The starting design was a nanobody that sat against a largely helical face of a CdiI immunity protein domain-containing protein.

Target: MSIYSNIDKYIDYFSNTNREFCIIVSGYPEYEDELYNFIDEVYKSDLLKKDYRPYLESLEDSEELFNIIGTEEIIEYIDMADFETVKALLTYYVRWHRFDDEAWEWVAETGIFFKLLNRIKEIVG

Starting nanobody: QVQLVESGGGLVQAEGSLRLSCLVSGDTFSDTILGWYRQAPGKQREFVARILSSGKTKYADSVRGRFTISKDNSKKTLYLQMGSLQPEDTAVYYCRLFGFTSFWGQGTQVTVSS

Predicted complex (target, then binder):
Amino acid sequence: MSIYSNIDKYIDYFSNTNREFCIIVSGYPEYEDELYNFIDEVYKSDLLKKDYRPYLESLEDSEELFNIIGTEEIIEYIDMADFETVKALLTYYVRWHRFDDEAWEWVAETGIFFKLLNRIKEIVG
Amino acid sequence: QVQLVESGGGLVQAEGSLRLSCLVSGDTFSDTILGWYRQAPGKQREFVARILSSGKTKYADSVRGRFTISKDNSKKTLYLQMGSLQPEDTAVYYCRLFGFTSFWGQGTQVTVSS
Repeated sequence: MSIYSNIDKYIDYFSNTNREFCIIVSGYPEYEDELYNFIDEVYKSDLLKKDYRPYLESLEDSEELFNIIGTEEIIEYIDMADFETVKALLTYYVRWHRFDDEAWEWVAETGIFFKLLNRIKEIVG
Repeated sequence: QVQLVESGGGLVQAEGSLRLSCLVSGDTFSDTILGWYRQAPGKQREFVARILSSGKTKYADSVRGRFTISKDNSKKTLYLQMGSLQPEDTAVYYCRLFGFTSFWGQGTQVTVSS
């Protein structure tokens, strides 16, 4: 059940950014079961950083981060992030769903979830 | 600071066409995810179309086949070509840039008369 023991499965899942991560049913996104399972496992794990927003705002490069507009810049930022920052970023993107229920789709399609998981694997071994 | 300015809205008769534009002030326009949303009076803002930096597009079912999203990287402009317009398409249309945070324009009014 640990997200760490399943990390390769989720990396493989998110590696195909052309995948149809959700369909719209009656005006609302319905995501694939694998994506819902990923989200559930993040919520049950120590990867969920509850104070992610204050943490991100406290970073020395916070202003630069919050002004990133390009997807490749986000990917590059994650590539250089330490473990606490990666946890905060993962939590940030997972919780975007509270404000935009289609967020997980475009986050997945841009490769952000894929990059976050690869970075976690790099750090934890 | 990134800014988004919509234009091209107006009054049009049913079955007519309009082309909306969104000028984006930013250095990395081609690497951005951009989209169009709309909000009719008394309703929640709803998704219309999105274009990824790769060029992949997605449309709401209600506009598929009638609307086309596109962008011109040299002009840093996002477009929405709207055809076969119906009164139900009447709304304020907003462009959105999907950066680390969301950036929104102020909107442009589209009114479709019967």

Numbering is sequential along each chain and follows no antibody convention. The binder's CDR3 loop placed Phe100 among the target's Leu65, Phe66, Leu89, Tyr92 and Tyr93, while CDR2 presented basic side chains to the target's Glu102, Glu105 and Glu109. CDR1 lay along the target's Ile69 to Glu72. All structures and outcomes here were computed, and no binding was measured. Each candidate mutated the parent sequence, the best design up to that point.

## Candidate 1

Mutating arginine 50 to lysine in CDR2 was predicted to cost much affinity. Lysine kept the salt bridges to the target's Glu102 and Glu105 but lost the one to Glu109, along with packing on Trp106. Arginine's broad, flat guanidinium group probably offered more than charge alone.

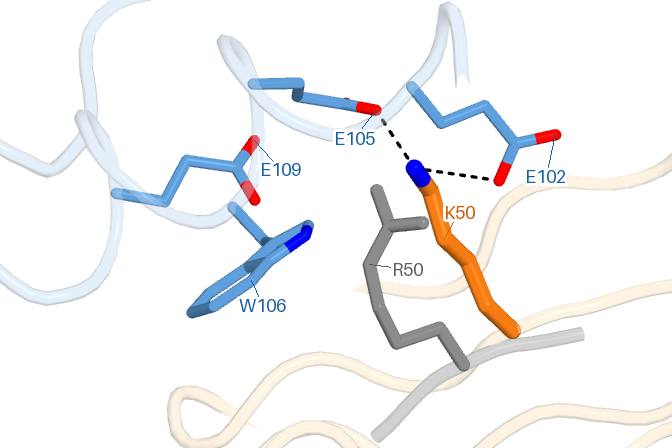
Arginine 50 to lysine near target Glu102, Glu105, Trp106 and Glu109, with the old side chain gray, the new orange and target residues blue. Each close-up shows one of several predicted models, with close polar atoms joined by dashes; the text follows the consensus of the predictions, so the two can differ.

## Candidate 2

Computationally, lysine 56 to arginine (CDR2) with threonine 101 to aspartate (CDR3) bound far less favorably than the parent. Position 56 lost its salt bridge to the target's Glu109, position 101 left the target's Phe66, and binder Phe47 left Glu102. The pose shifted, and either mutation could have been responsible.

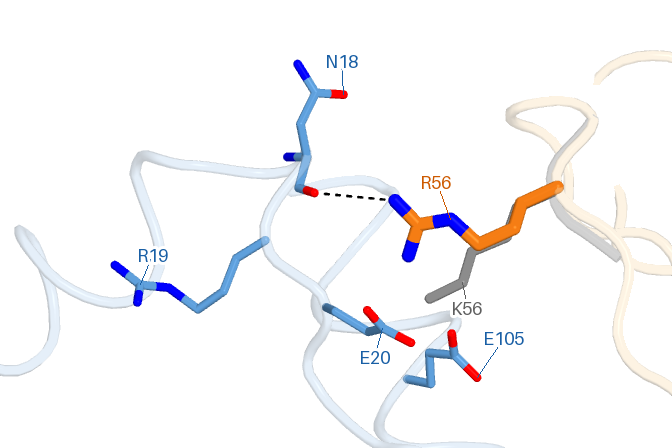
Lysine 56 to arginine near target Asn18, Arg19, Glu20 and Glu105, with the old binder laid onto the new pose.

## Candidate 3

With leucine 52 to tyrosine in CDR2, predicted affinity was higher. Leucine had packed only against the target's Glu109, whereas tyrosine also reached Trp106, plausibly because its ring covered more of that helix. This became the parent sequence.

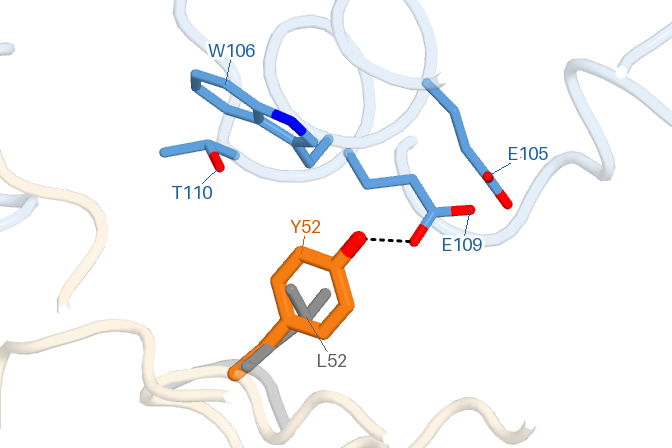
Leucine 52 to tyrosine near target Glu105, Trp106, Glu109 and Thr110.

## Candidate 4

After tyrosine 52 to glycine and glycine 99 to alanine (CDR3), modelled binding was greatly reduced. Ala99 packed on the target's Ile69 and a few contacts formed elsewhere, but position 52 gave up Trp106 and Glu109, and binder Thr101 left Phe66. Losing the ring was a plausible cause, though it was not isolated.

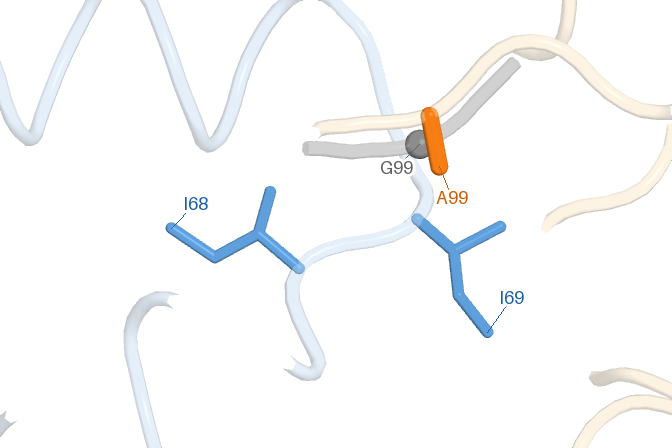
Glycine 99 to alanine near target Ile68 and Ile69.

## Candidate 5

Aspartate 31 to glutamate with isoleucine 33 to valine, both in CDR1, moved predicted affinity upward. Glu31 kept a backbone hydrogen bond to the target's Thr71 but shed the aspartate's other bonds and packing, and stayed near the like-charged Glu72. Val33 only grazed the target's Thr110, against which binder Tyr52 now packed. These mostly diminished contacts did not readily explain the gain. Both mutations entered the parent sequence.

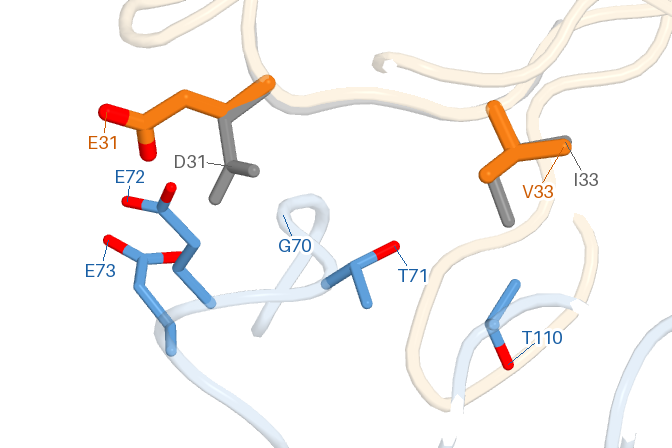
Aspartate 31 to glutamate and isoleucine 33 to valine near target Gly70 to Glu73 and Thr110.

## Candidate 6

The threonine 101 to arginine variant was expected to retain the parent's affinity. Arginine still packed on the target's Phe66 and added hydrogen bonds to its backbone and to Asn67, perhaps merely replacing bonds to water. The parent was kept.

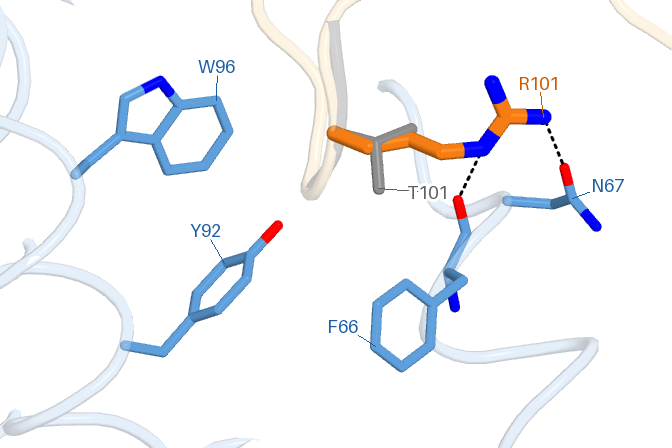
Threonine 101 to arginine near target Phe66, Asn67, Tyr92 and Trp96.

## Candidate 7

In the model, glutamate 31 to lysine with arginine 50 to threonine bound much less favorably. No reliable pose emerged. Lysine might have suited the target's nearby Glu72, but threonine could hardly replace arginine's salt bridges to Glu102 and Glu105 or its packing on Trp106. That reading fitted candidate 1, without separating the two mutations.

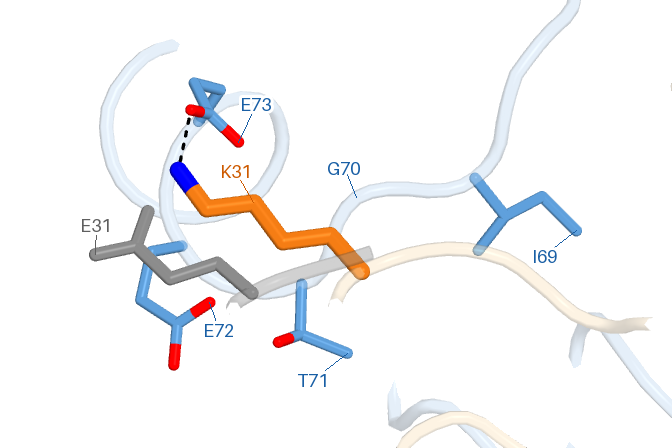
Glutamate 31 to lysine near target Ile69 to Glu73.

## Candidate 8

For threonine 32 to valine (CDR1) with arginine 96 to serine (CDR3), predicted affinity was far lower. The binder could not be placed with confidence. In the parent, Thr32 had packed on the target's Ile69, and Arg96 had formed a salt bridge with Asp100 that serine could not supply.

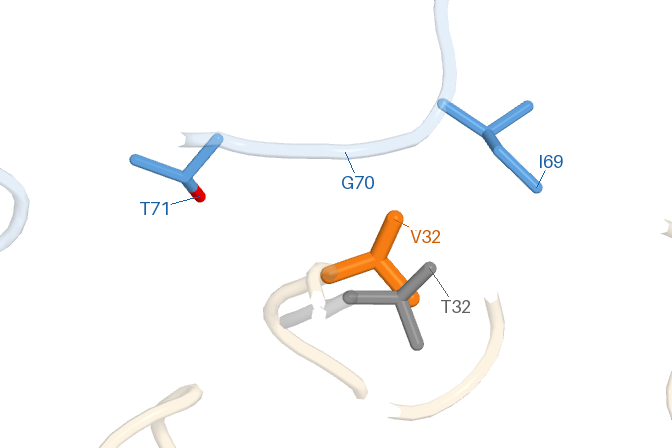
Threonine 32 to valine near target Ile69, Gly70 and Thr71, with the variant laid onto the earlier pose.

## Candidate 9

Following threonine 32 to valine and tyrosine 52 to tryptophan, computed binding weakened sharply. Val32 still touched the target's Ile69. Trp52 kept Trp106 and Glu109 but lost the packing on Thr110 and a hydrogen bond the parent's tyrosine made to Glu105. Binder Lys56 and Lys58 also lost contacts. The larger ring may have disturbed CDR2, although valine, present in both this candidate and the previous one, was equally suspect.

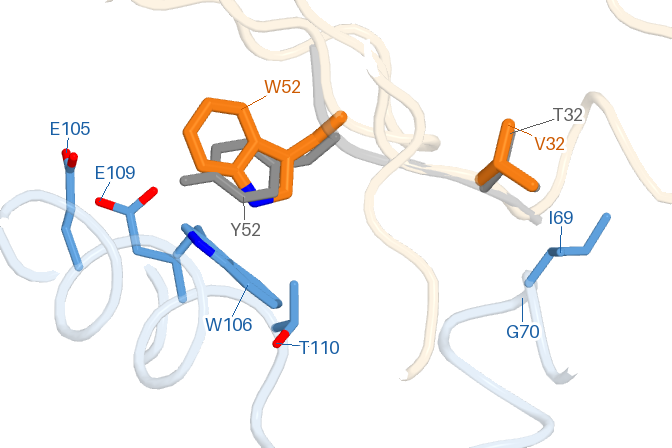
Tyrosine 52 to tryptophan and threonine 32 to valine near target Ile69, Gly70, Glu105, Trp106, Glu109 and Thr110.

## Candidate 10

Threonine 28 to valine in CDR1 moved predicted affinity in neither direction. Valine packed on the target's Ile69, which threonine had only brushed. Several binder residues already touched Ile69, so another perhaps added little. The parent stayed.

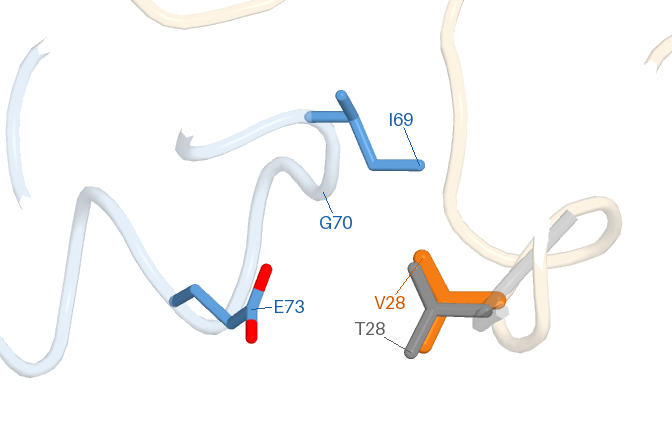
Threonine 28 to valine near target Ile69, Gly70 and Glu73.

## Candidate 11

The variant with threonine 101 to valine and phenylalanine 103 to leucine, both in CDR3, was predicted to match the parent. Valine preserved the packing on the target's Phe66, while leucine largely withdrew from Ile69. Neither the hydroxyl nor the ring seemed essential, and neither mutation was adopted.

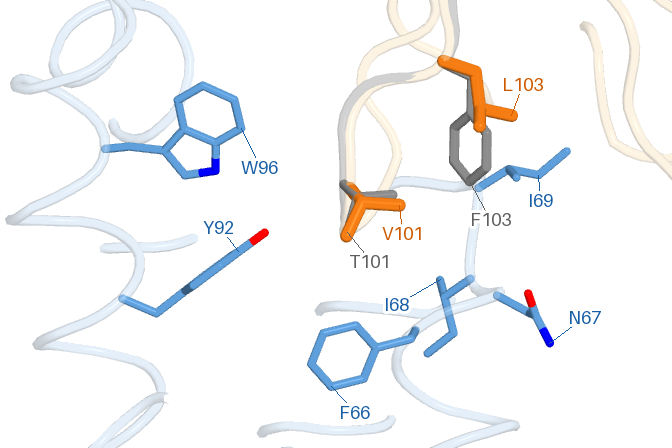
Threonine 101 to valine and phenylalanine 103 to leucine near target Phe66 to Ile69, Tyr92 and Trp96.

## Candidate 12

Computationally, the binder carrying lysine 58 to arginine in CDR2 bound comparably to the parent, which was retained. Arginine kept the salt bridges to the target's Glu20 and Glu105 and added one to Glu102, but lost a hydrogen bond to the Cys22 backbone. The exchange was apparently even.

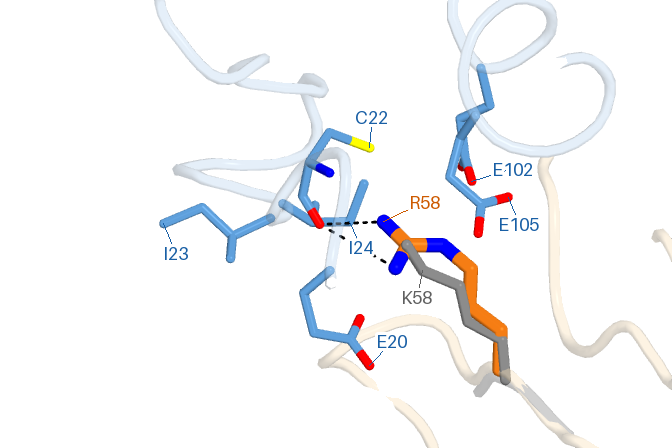
Lysine 58 to arginine near target Glu20, Cys22, Ile23, Ile24, Glu102 and Glu105.

## Candidate 13

With phenylalanine 100 to leucine, predicted affinity was lower. The backbone hydrogen bonds to the target's Ile68 and Tyr92 survived, as did packing on Leu65, Phe66 and Tyr92. Leucine no longer reached Leu89 or Tyr93, probably leaving the hydrophobic pocket underfilled.

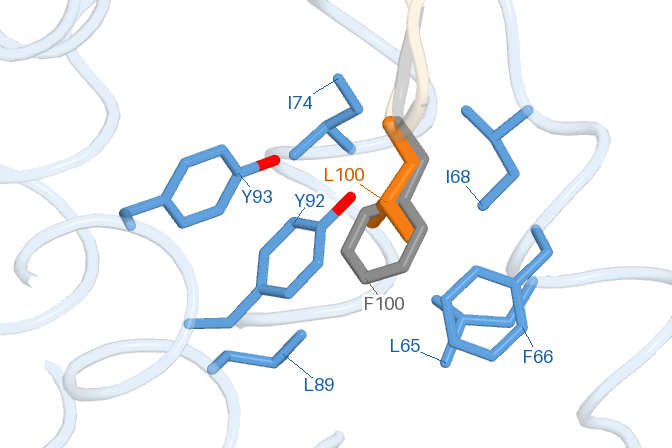
Phenylalanine 100 to leucine among target Leu65, Phe66, Ile68, Ile74, Leu89, Tyr92 and Tyr93.

## Candidate 14

After leucine 97 to histidine in CDR3, modelled binding was reduced. Histidine still packed on the target's Ile69, but binder Thr32 ceased to. A polar ring may have fitted this aliphatic cluster less well.

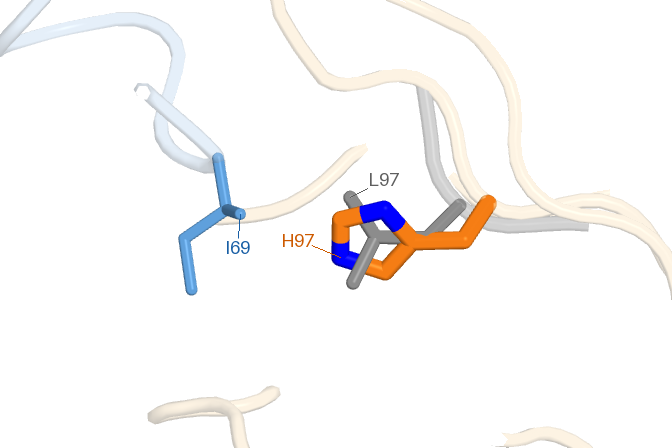
Leucine 97 to histidine beside target Ile69.

## Candidate 15

Phenylalanine 100 to tyrosine sent predicted affinity steeply downward, and no dependable pose remained. The only addition was a hydroxyl, which suggested that the pocket around the target's Leu89 and Tyr93 lacked room or a hydrogen-bonding partner for it.

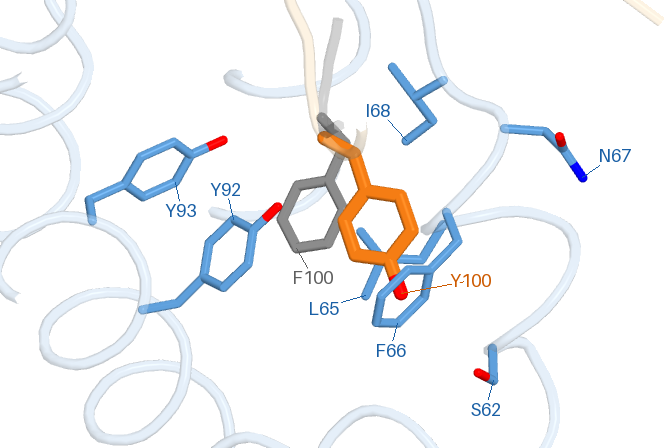
Phenylalanine 100 to tyrosine near target Ser62, Leu65 to Ile68, Tyr92 and Tyr93, with the variant laid onto the earlier pose.

## Candidate 16

The arginine 96 to isoleucine variant was predicted to lose affinity. The salt bridge to the target's Asp100 vanished, and isoleucine found no lasting contact. Binder Tyr37 gained a hydrogen bond to Asp100, apparently an insufficient substitute for the charge pair.

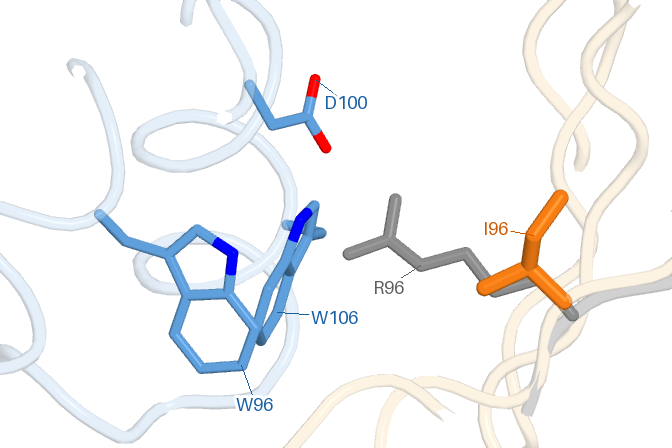
Arginine 96 to isoleucine near target Trp96, Asp100 and Trp106.

## Candidate 17

Computationally, phenylalanine 100 to valine with phenylalanine 103 to tryptophan bound far less favorably. Valine retained only the target's Tyr92, and tryptophan lost Ile69. Binder Tyr52 and Thr101 also lost packing. An emptied pocket would fit the leucine result, but the tryptophan may have contributed.

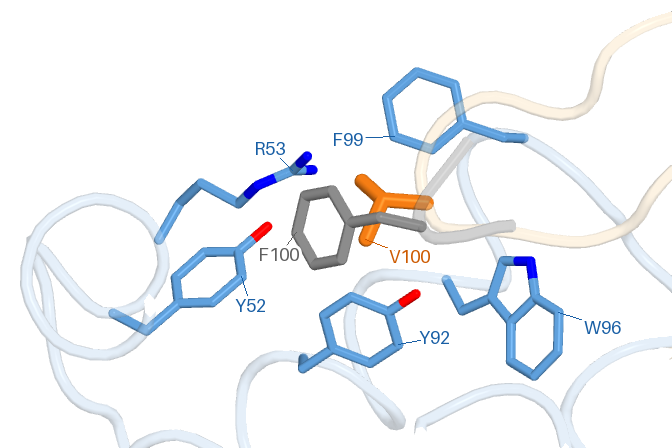
Phenylalanine 100 to valine near target Tyr52, Arg53, Tyr92, Trp96 and Phe99, with the old binder laid onto the new pose.

## What the predictions favored

The best design was candidate 5, combining leucine 52 to tyrosine, aspartate 31 to glutamate and isoleucine 33 to valine. It was predicted to bind better than the start, through a confidently modelled interface.

Final nanobody: QVQLVESGGGLVQAEGSLRLSCLVSGDTFSETVLGWYRQAPGKQREFVARIYSSGKTKYADSVRGRFTISKDNSKKTLYLQMGSLQPEDTAVYYCRLFGFTSFWGQGTQVTVSS

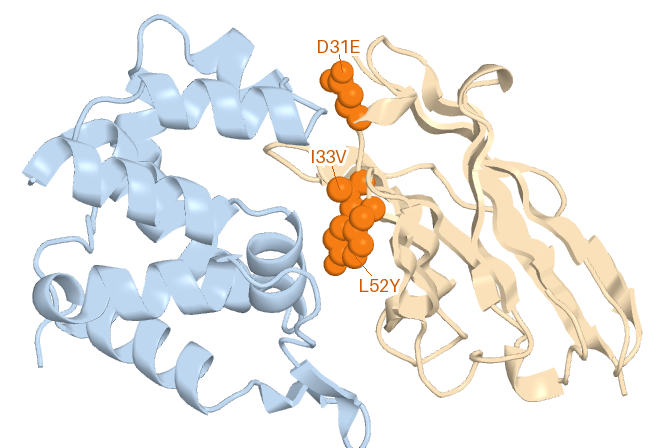
The final complex, with the target pale blue, the binder pale orange and side chains that differ from the start as orange spheres.

For the target's hydrophobic pocket, the predictions favored phenylalanine at binder position 100, with leucine at 97 against Ile69. For its acidic surface, they favored arginine at 50 and 96, either lysine or arginine at 58, and tyrosine at 52 across Trp106 and Glu109. Glu31 and Val33 were supported only as a pair, and Thr32 and Lys56 were never replaced alone. Positions 28, 101 and 103 tolerated some substitutions without predicted gain, even when contacts were added. The changes to avoid were a smaller or hydroxylated side chain at 100, histidine at 97, and giving up either arginine, even for lysine at 50.